The target is YabP, a sporulation protein from Shimazuella, and the sequence used here may be just one domain of it. The site is a surface of beta strands and adjoining loops, and the binder is a nanobody.

Target sequence: MVQDSNKHHELILTNRNELEVSGVTGIESFDSEEFLLSTEYGYLGIRGQELHLKNLDLEQGIVSIRGQFLDISYLDVNHPRSDKTKSVLGRLFR

Starting nanobody: DVQLQESGGGLVQAGGSLRLSCAASGSLLGFNMVGWWRQAPGKEREFVARILKGVGPKLADSVKGRFTISIDSAENTLALQMNRLKPEDTAVYYCFALRRTVYWGQGTQVTVSS

In silico complex, binder last:
């Protein structure tokens, strides 16, 4: 493994009610049931109930989410850039 | 730097209505998502409603049928129409806009008396 401090991505789920994600490059959408994050390793889809954004620090690339987590998955998206958010959300909402 | 300013909050009796507005320094249609969260005293911030570009509006279950969210593109304002208000709707309401990161307004107080 190459030790490259510029590219680090972790998911830390504590008690299934608190999620910290590093390596986050942006938030594409969020509400009380879904978060869609862009990360160093692709889009990360998060589904749950009563989700809320606890902390957001894109300078450090950290997002903290609290709630009842149901599904956390990476999404493979091969779409034109202009339609990227819409295409990924279409997959999540199917 | 995006600036958001809420207005329209105030005191209302239970069963009444309020309309919140959020003005943005940039075009609201240029954001992937816009919406509202609220925070009651001593509680964590709670989702209320959002409009997602290409998908449309979504409201929290606790406000469905009572609240409506809309964008007036000509006035460049985001609105939250709140009908049949209940004391549990009392909170500071925050407008937000999302473009890879989240921008928040400073909040407007809504107080519903019984």
């Amino acid at each position: 493994m190459v030790q490259d401090s510029n590219k680090h991505h972790e998911l830390i789920l504590t008690n299934r009610n608190e999620l910290e994600v590093s390596g986050v490059t942006g938030i594409e959408s969020f509400d009380s049931e879904e978060f869609l994050l862009s990360t160093e390793y692709g889009y990360l889809g998060i589904r749950g109930q009563e989700l809320h954004l606890k902390n957001l620090d894109l300078e450090q690339g950290i997002v903290s989410i609290r709630g009842q987590f149901l599904d956390i998955s990476y999404l493979d998206v091969n779409h034109p850039r202009s339609d990227k958010t819409k295409s990924v959300l279409g997959r999540l909402f199917r | 730097d995006v600036q958001l300013q809420e207005s329209g909050g105030g005191l209302v009796q239970a069963g009444g209505s309020l309309r919140l507005s959020c003005a943005a320094s940039g075009s609201l249609l240029g954001f992937n998502m816009v919406g509202w969260w609220r925070q009651a005293p001593g509680k964590e911030r709670e989702f209320v409603a959002r409009i997602l570009k290409g998908v449309g509006p979504k409201l929290a279950d606790s406000v469905k049928g009572r609240f409506t969210i809309s964008i007036d593109s000509a006035e460049n304002t985001l609105a939250l129409q709140m009908n049949r208000l209940k004391p549990e709707d009392t909170a500071v309401y925050y407008c937000f806009a999302l473009r890879r990161t989240v921008y928040w307004g400073q909040g407007t107080q809504v107080t519903v008396s019984s």

All structures and binding effects here are inferred by computation, not observed in experiments. Numbering runs sequentially along each chain and follows no antibody scheme.

At the start, the nanobody's CDR1 and CDR3 loops and its framework surround target Phe30, while CDR2 reaches target Asp31 and Glu33. Each candidate makes replacements in the best nanobody so far, called the reference, and is compared with it.

## Candidate 1

In CDR3, Arg100 forms a salt bridge with target Glu28 and hydrogen bonds with Ser38 and the Ile27 backbone, while Val102 rests against target Phe30 and Leu56. Is the variant with p.Arg100Gln and p.Val102Met predicted to bind worse?

Yes, far worse. It cannot be placed reliably on the target, so its contacts are unknown. Lost charge or methionine's extra length could be responsible.

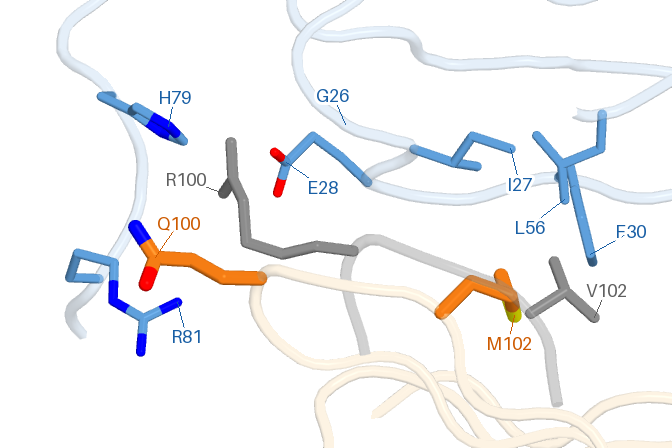
Replacements p.Arg100Gln and p.Val102Met, old side chains gray and new ones orange, with target residues including Ile27, Glu28, Phe30 and Leu56 in blue. Here and below, any dashes link polar atoms that lie close in one sampled model; the text follows the consensus of the predictions, so the two can differ.

## Candidate 2

Also in CDR3, Phe96 touches target Phe30, and Leu98 lies along the target strand from Ile27 to Phe30. Would you estimate that p.Phe96Trp with p.Leu98Tyr strengthens, weakens or preserves binding?

Weakens it greatly, by this estimate. No dependable complex emerges, perhaps because the larger rings crowd the strand.

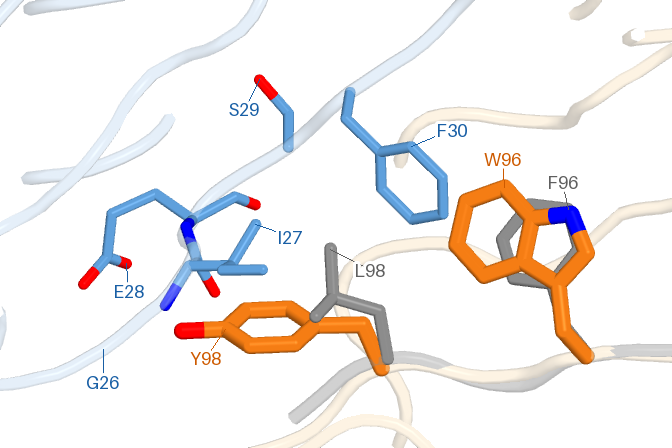
Replacements p.Phe96Trp and p.Leu98Tyr, overlaid on the reference pose beside target Gly26 to Phe30.

## Candidate 3

Binder Leu98 and Arg100 both contact target Ile27 and Glu28. Is predicted binding better after p.Leu98Met and p.Arg100Gly, or not?

Not. It's much worse, and the placement is uncertain. Methionine has a more flexible side chain and glycine a freer backbone, so either might unsettle CDR3.

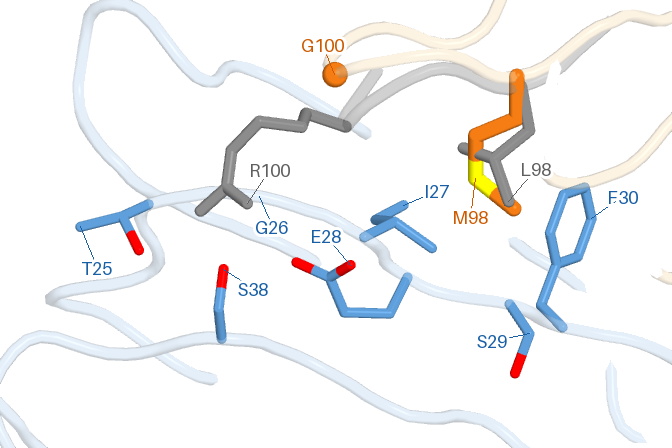
Replacements p.Leu98Met and p.Arg100Gly, overlaid on the reference pose near target Ile27, Glu28 and Ser38.

## Candidate 4

Lys58 in CDR2 forms salt bridges with target Asp31 and Glu33, and binder Val102 meets target Phe30 and Leu56. Should we expect worse binding with p.Lys58His and p.Val102Met?

Yes, the prediction is far worse, with no clear binding arrangement. The shorter, mostly neutral histidine may forfeit the salt bridges, although methionine is again a suspect.

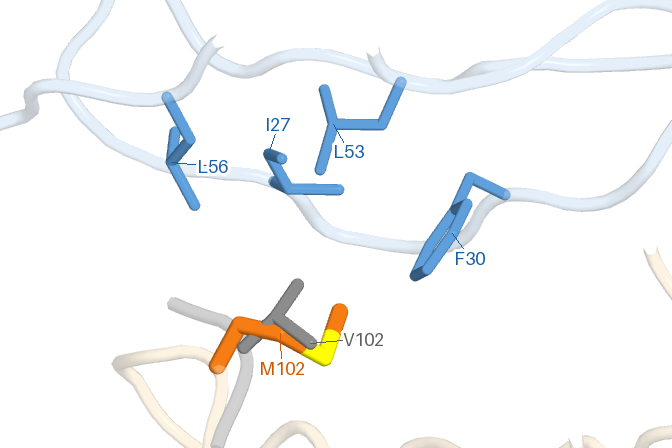
Replacement p.Val102Met, overlaid on the reference pose near target Ile27, Phe30, Leu53 and Leu56.

## Candidate 5

Arg50 in CDR2 pairs with target Asp31, and binder Phe96 lies against target Phe30. What is your estimate for p.Arg50Gln with p.Phe96Asn: stronger, weaker or similar binding?

Much weaker, by this estimate. The new contacts are uncertain, but neutral amides plausibly supply neither the charge nor the aromatic surface they replace.

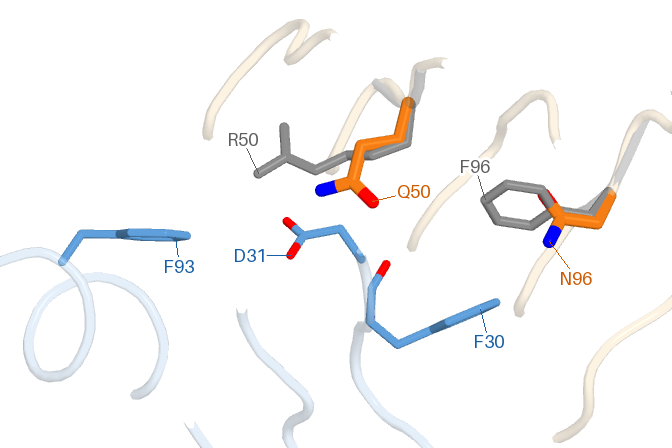
Replacements p.Arg50Gln and p.Phe96Asn, overlaid on the reference pose near target Phe30 and Asp31.

## Candidate 6

Met33 in CDR1 covers target Ser29 and Phe30, while binder Lys58 pairs with target Asp31 and Glu33. Is modelled binding better after p.Met33Leu and p.Lys58His, or not?

Not. It's far worse, without a trustworthy pose. Histidine's recurrence suggests that the lysine matters, though branched leucine may also fit poorly.

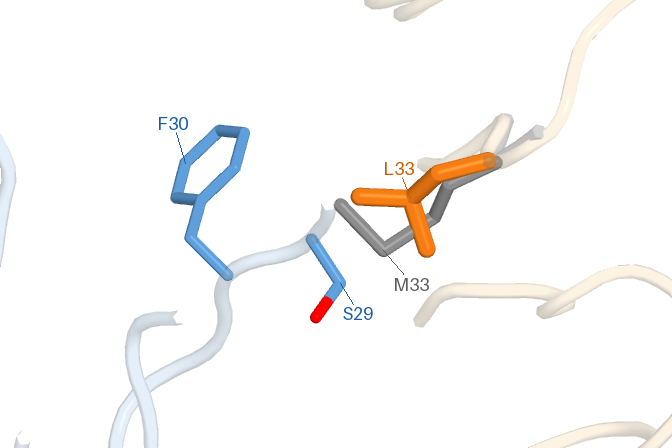
Replacement p.Met33Leu, overlaid on the reference pose beside target Ser29 and Phe30.

## Candidate 7

Binder Arg50 and Arg100 form salt bridges with target Asp31 and Glu28, respectively. Is the variant with p.Arg50Thr and p.Arg100His expected to bind worse?

Yes, much worse, and its position is unresolved. Losing positive charge beside an acidic surface may hurt, but neither replacement is isolated.

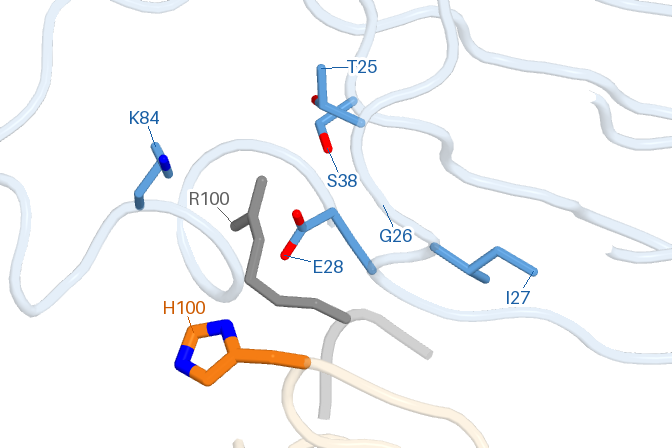
Replacement p.Arg100His, overlaid on the reference pose near target Ile27, Glu28 and Ser38.

## Candidate 8

Asn32 in CDR1 only grazes target Glu28, whereas binder Leu98 follows target Ile27 to Phe30. Do you estimate that p.Asn32Leu with p.Leu98Phe strengthens, weakens or preserves binding?

Weakens it sharply, in this prediction. No reliable contacts emerge; phenylalanine may be too bulky, or the loss of asparagine may disturb CDR1.

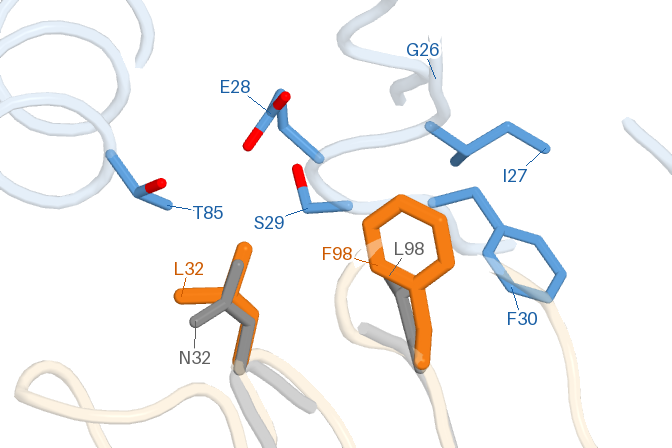
Replacements p.Asn32Leu and p.Leu98Phe, overlaid on the reference pose beside target Gly26 to Phe30.

## Candidate 9

Thr101 in CDR3 lightly brushes target Ile27, Leu56 and Leu58. Is computed binding better after p.Thr101Val, or not?

Better, yes, and this becomes the reference. Val101 settles against target Leu58. In the framework, Trp37 gains contact with target Phe35 and Leu53, and Glu44 with target Lys54. Valine keeps threonine's branched shape but exchanges a hydroxyl for a methyl, which may seat the loop better here.

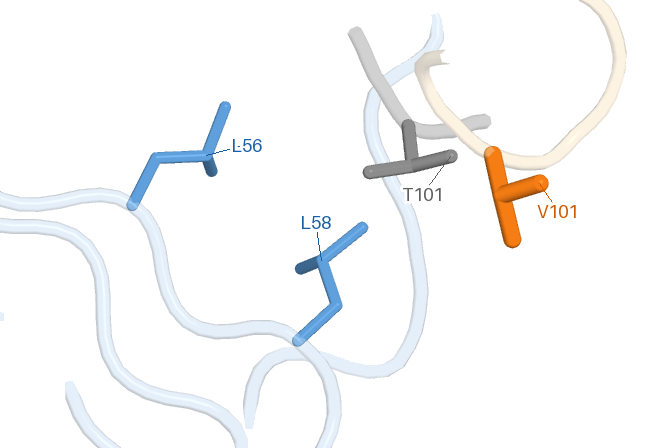
Replacement p.Thr101Val beside target Leu56 and Leu58.

## Candidate 10

Binder Arg50 now only skims target Asp31, while binder Phe96 still meets target Phe30. Are p.Arg50Phe and p.Phe96Trp together predicted to worsen binding?

Yes, greatly, leaving no credible placement. Tryptophan again may be too large, though the lost charge could contribute.

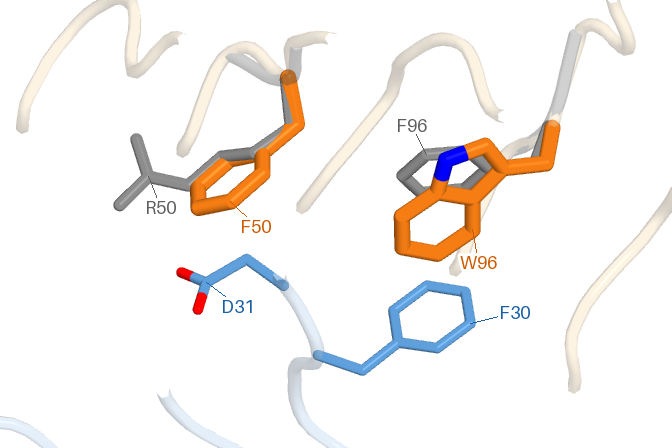
Replacements p.Arg50Phe and p.Phe96Trp, overlaid on the reference pose near target Phe30 and Asp31.

## Candidate 11

Binder Leu98 rests on target Ile27, Glu28 and Ser29. What is your best estimate: does p.Leu98Ile strengthen, weaken or preserve binding?

Weakens it severely, by this estimate, and the pose becomes uncertain. Isoleucine merely moves the branch nearer the backbone, so this position appears to depend on shape as well as hydrophobicity.

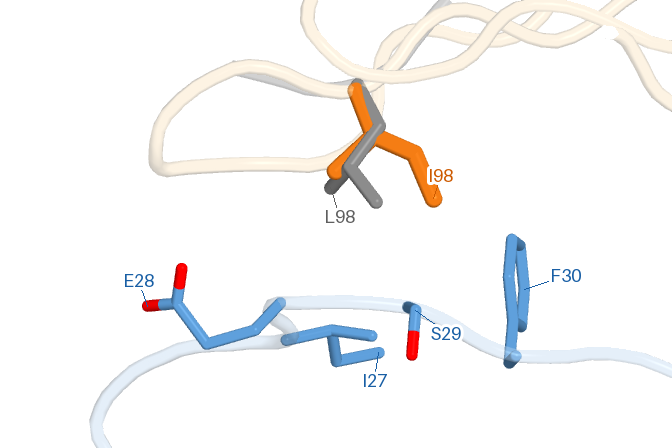
Replacement p.Leu98Ile, overlaid on the reference pose beside target Ile27 to Phe30.

## Candidate 12

Binder Arg50 just reaches target Asp31, and binder Val101 leans on target Leu58. Is predicted binding better after p.Arg50Trp and p.Val101Trp, or not?

Not. It's far worse, with no well-defined complex. Either bulky ring might hold the surfaces apart.

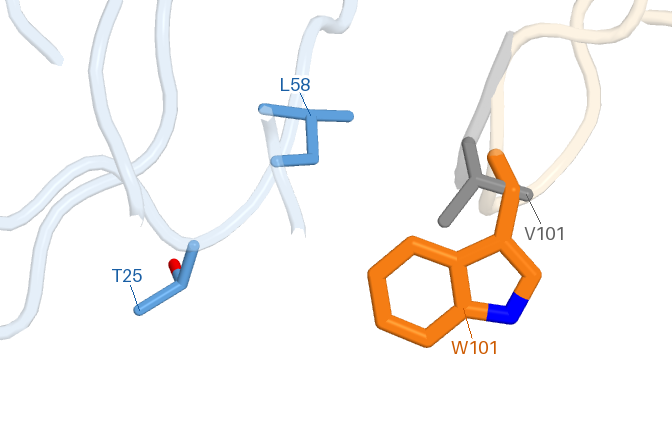
Replacement p.Val101Trp, overlaid on the reference pose near target Thr25 and Leu58.

## Candidate 13

Binder Leu98 lines target Ile27 to Ser29, and binder Val102 sits among target Ile27, Phe30 and Leu56. Is the variant with p.Leu98Ile and p.Val102Ile expected to bind worse?

Yes, far worse, and its contacts are unreliable. Since p.Leu98Ile alone causes a large predicted loss, this says little about Ile102.

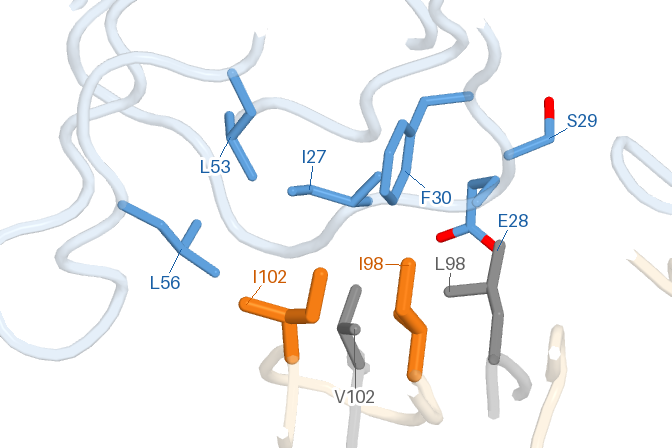
Replacements p.Leu98Ile and p.Val102Ile near target Ile27 to Phe30, Leu53 and Leu56.

## Candidate 14

Binder Leu98 contacts target Ile27 to Ser29, and binder Val101 contacts target Leu58. Would you expect p.Leu98His with p.Val101Ile to strengthen, weaken or preserve binding?

The estimate is much weaker, with no settled pose. Losing the sensitive leucine is the likelier cause, though Ile101 is untested alone.

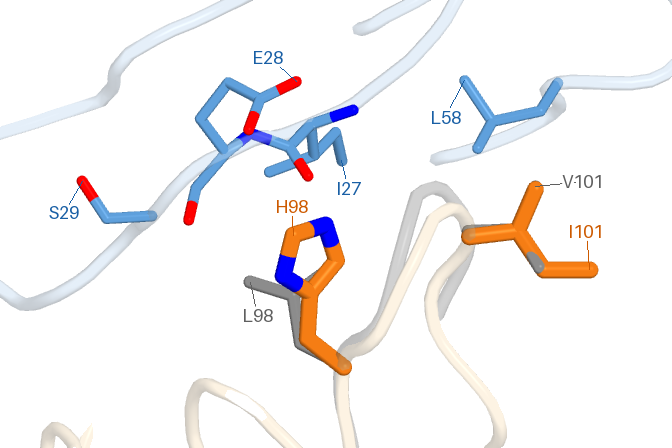
Replacements p.Leu98His and p.Val101Ile, overlaid on the reference pose near target Ile27 to Ser29 and Leu58.

## Candidate 15

Leu52 in CDR2 touches target Leu89, while binder Arg100 now only grazes target Gly26 and Ile27. Is modelled binding better after p.Leu52Lys and p.Arg100Gly, or not?

Better, yes, and both enter the reference. Lys52 hydrogen-bonds to the backbone of target Leu92 and lies against target Phe93, and binder Val55 gains contact with target Arg94. Gly100 makes a backbone hydrogen bond with target Ile27, as the starting arginine does in the original design. Glycine's flexibility may help restore that pairing, but the credit cannot be divided. Its acceptance here points toward p.Leu98Met as the problem in candidate 3.

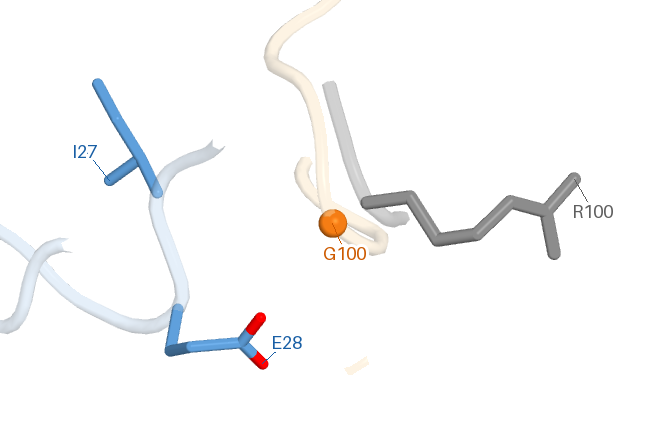
Replacement p.Arg100Gly beside target Ile27 and Glu28.

## Candidate 16

Binder Lys58 retains its salt bridges to target Asp31 and Glu33, and binder Phe96 its contact with target Phe30. Is predicted binding worse with p.Lys58Tyr and p.Phe96Ser?

Yes, far worse, with no dependable arrangement. Losing the charge pairing, the aromatic contact or both could explain it.

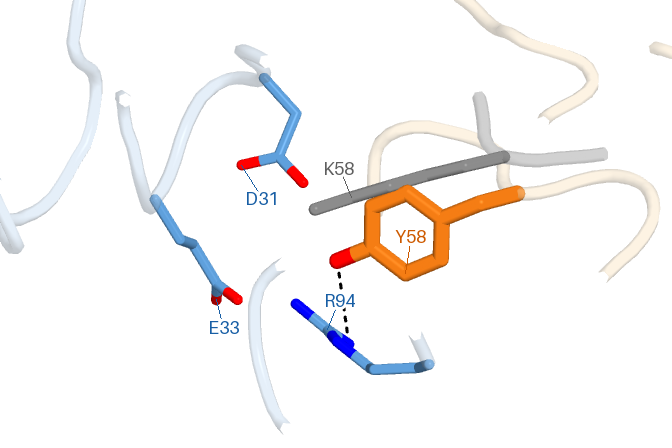
Replacement p.Lys58Tyr near target Asp31, Glu33 and Arg94.

## Candidate 17

Pro57 in CDR2 has no lasting target contact, and binder Val101 rests against target Leu58. Do you estimate that p.Pro57Ile with p.Val101Asp strengthens, weakens or preserves binding?

Strengthens, by this estimate, and both are carried forward. Ile57 makes no consistent contact either, and Asp101 scarcely reaches target Leu58. Binder Lys52 loses its bond to target Leu92, while binder Val55 and Val102 lose touch with target Arg94 and Phe30, respectively. These contacts do not explain the gain.

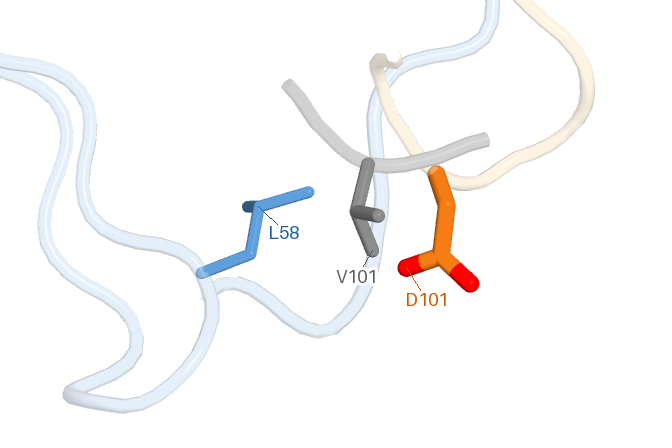
Replacement p.Val101Asp beside target Leu58.

## Candidate 18

Binder Met33 covers target Ser29 and Phe30, and binder Lys52 now hydrogen-bonds to that serine. Is computed binding better after p.Met33Glu and p.Lys52Leu, or not?

Not. It's worse. Binder Glu33 keeps methionine's contacts and adds a hydrogen bond to the target Phe30 backbone. Leu52 touches target Ser29 without bonding, and framework Arg45 gains contact with target Leu53. The lost lysine bond, or a more negative binder facing an acidic site, may outweigh these additions.

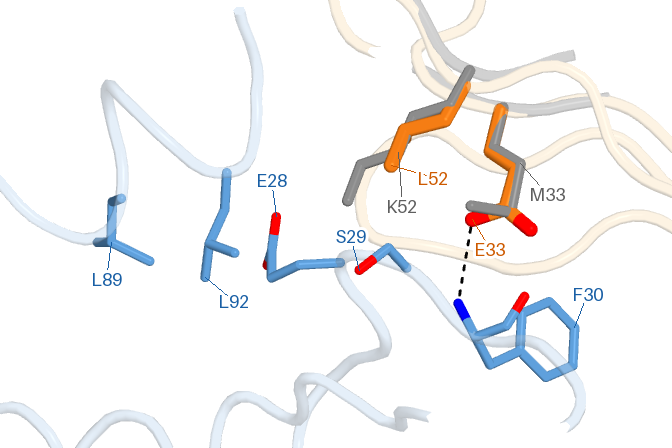
Replacements p.Met33Glu and p.Lys52Leu near target Glu28, Ser29 and Phe30.

## Candidate 19

Binder Ile57 has no regular partner, while binder Val102 fits against target Ile27 and Leu56. Is the variant with p.Ile57Glu and p.Val102Phe predicted to bind worse?

Yes, far worse. Glu57 also lacks a steady partner, Phe102 meets target Phe30 and Leu56, and binder Gly100 loses its backbone bond to target Ile27. The ring may push CDR3 off the strand, though the added negative charge could also matter.

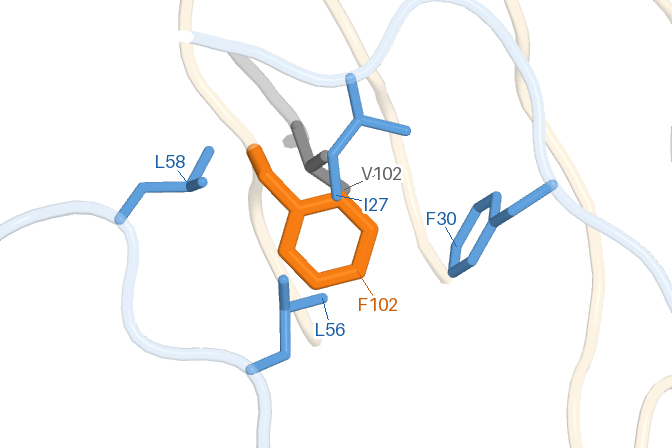
Replacement p.Val102Phe among target Ile27, Phe30, Leu56 and Leu58.

## What the predictions favor

Candidate 17 is the best overall, with far better predicted binding than the start and a confidently modelled interface. It carries p.Leu52Lys, p.Pro57Ile, p.Arg100Gly and p.Thr101Asp, the last by way of valine.

Final nanobody: DVQLQESGGGLVQAGGSLRLSCAASGSLLGFNMVGWWRQAPGKEREFVARIKKGVGIKLADSVKGRFTISIDSAENTLALQMNRLKPEDTAVYYCFALRGDVYWGQGTQVTVSS

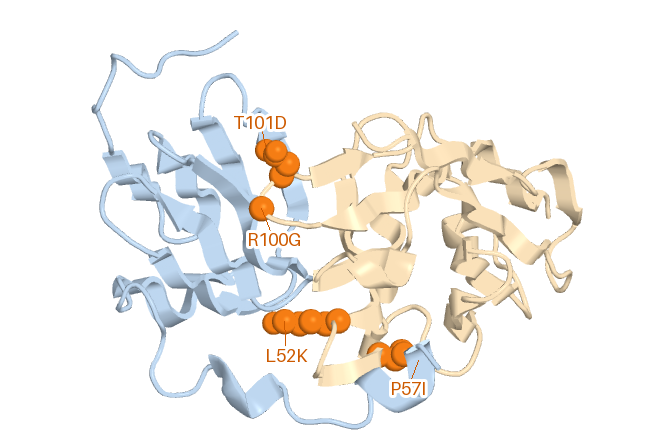
The whole final complex, with the target pale blue, the binder pale orange and side chains that differ from the start as orange spheres.

The predictions favor a hydrophobic surround for target Phe30, supplied by binder Met33, Trp37, Phe96, Leu98 and Trp104. The evidence is clearest for Leu98, where even isoleucine alone is costly. Every candidate replacing Phe96 also fares badly, though always with a second replacement.

Beside this core, they favor positive side chains: binder Arg50 for target Asp31, and binder Lys58 for target Asp31 and Glu33, again judging from paired replacements. Binder Lys52 adds a hydrogen bond to target Ser29. The framework extends the interface, with Glu44 forming a salt bridge to target Arg66, Arg45 a backbone bond to target Leu53, and Glu46 a hydrogen bond to target His52.

In CDR3, the favored design pairs the Gly100 backbone with target Ile27 and keeps compact, hydrophobic Val102 against target Ile27 and Leu56. Binder position 101 accepts valine or aspartate, so hydrophobicity seems optional there. The predictions argue against reshaping Leu98, enlarging binder residues 96 or 102, and removing the positive charges that face target Asp31 and Glu33.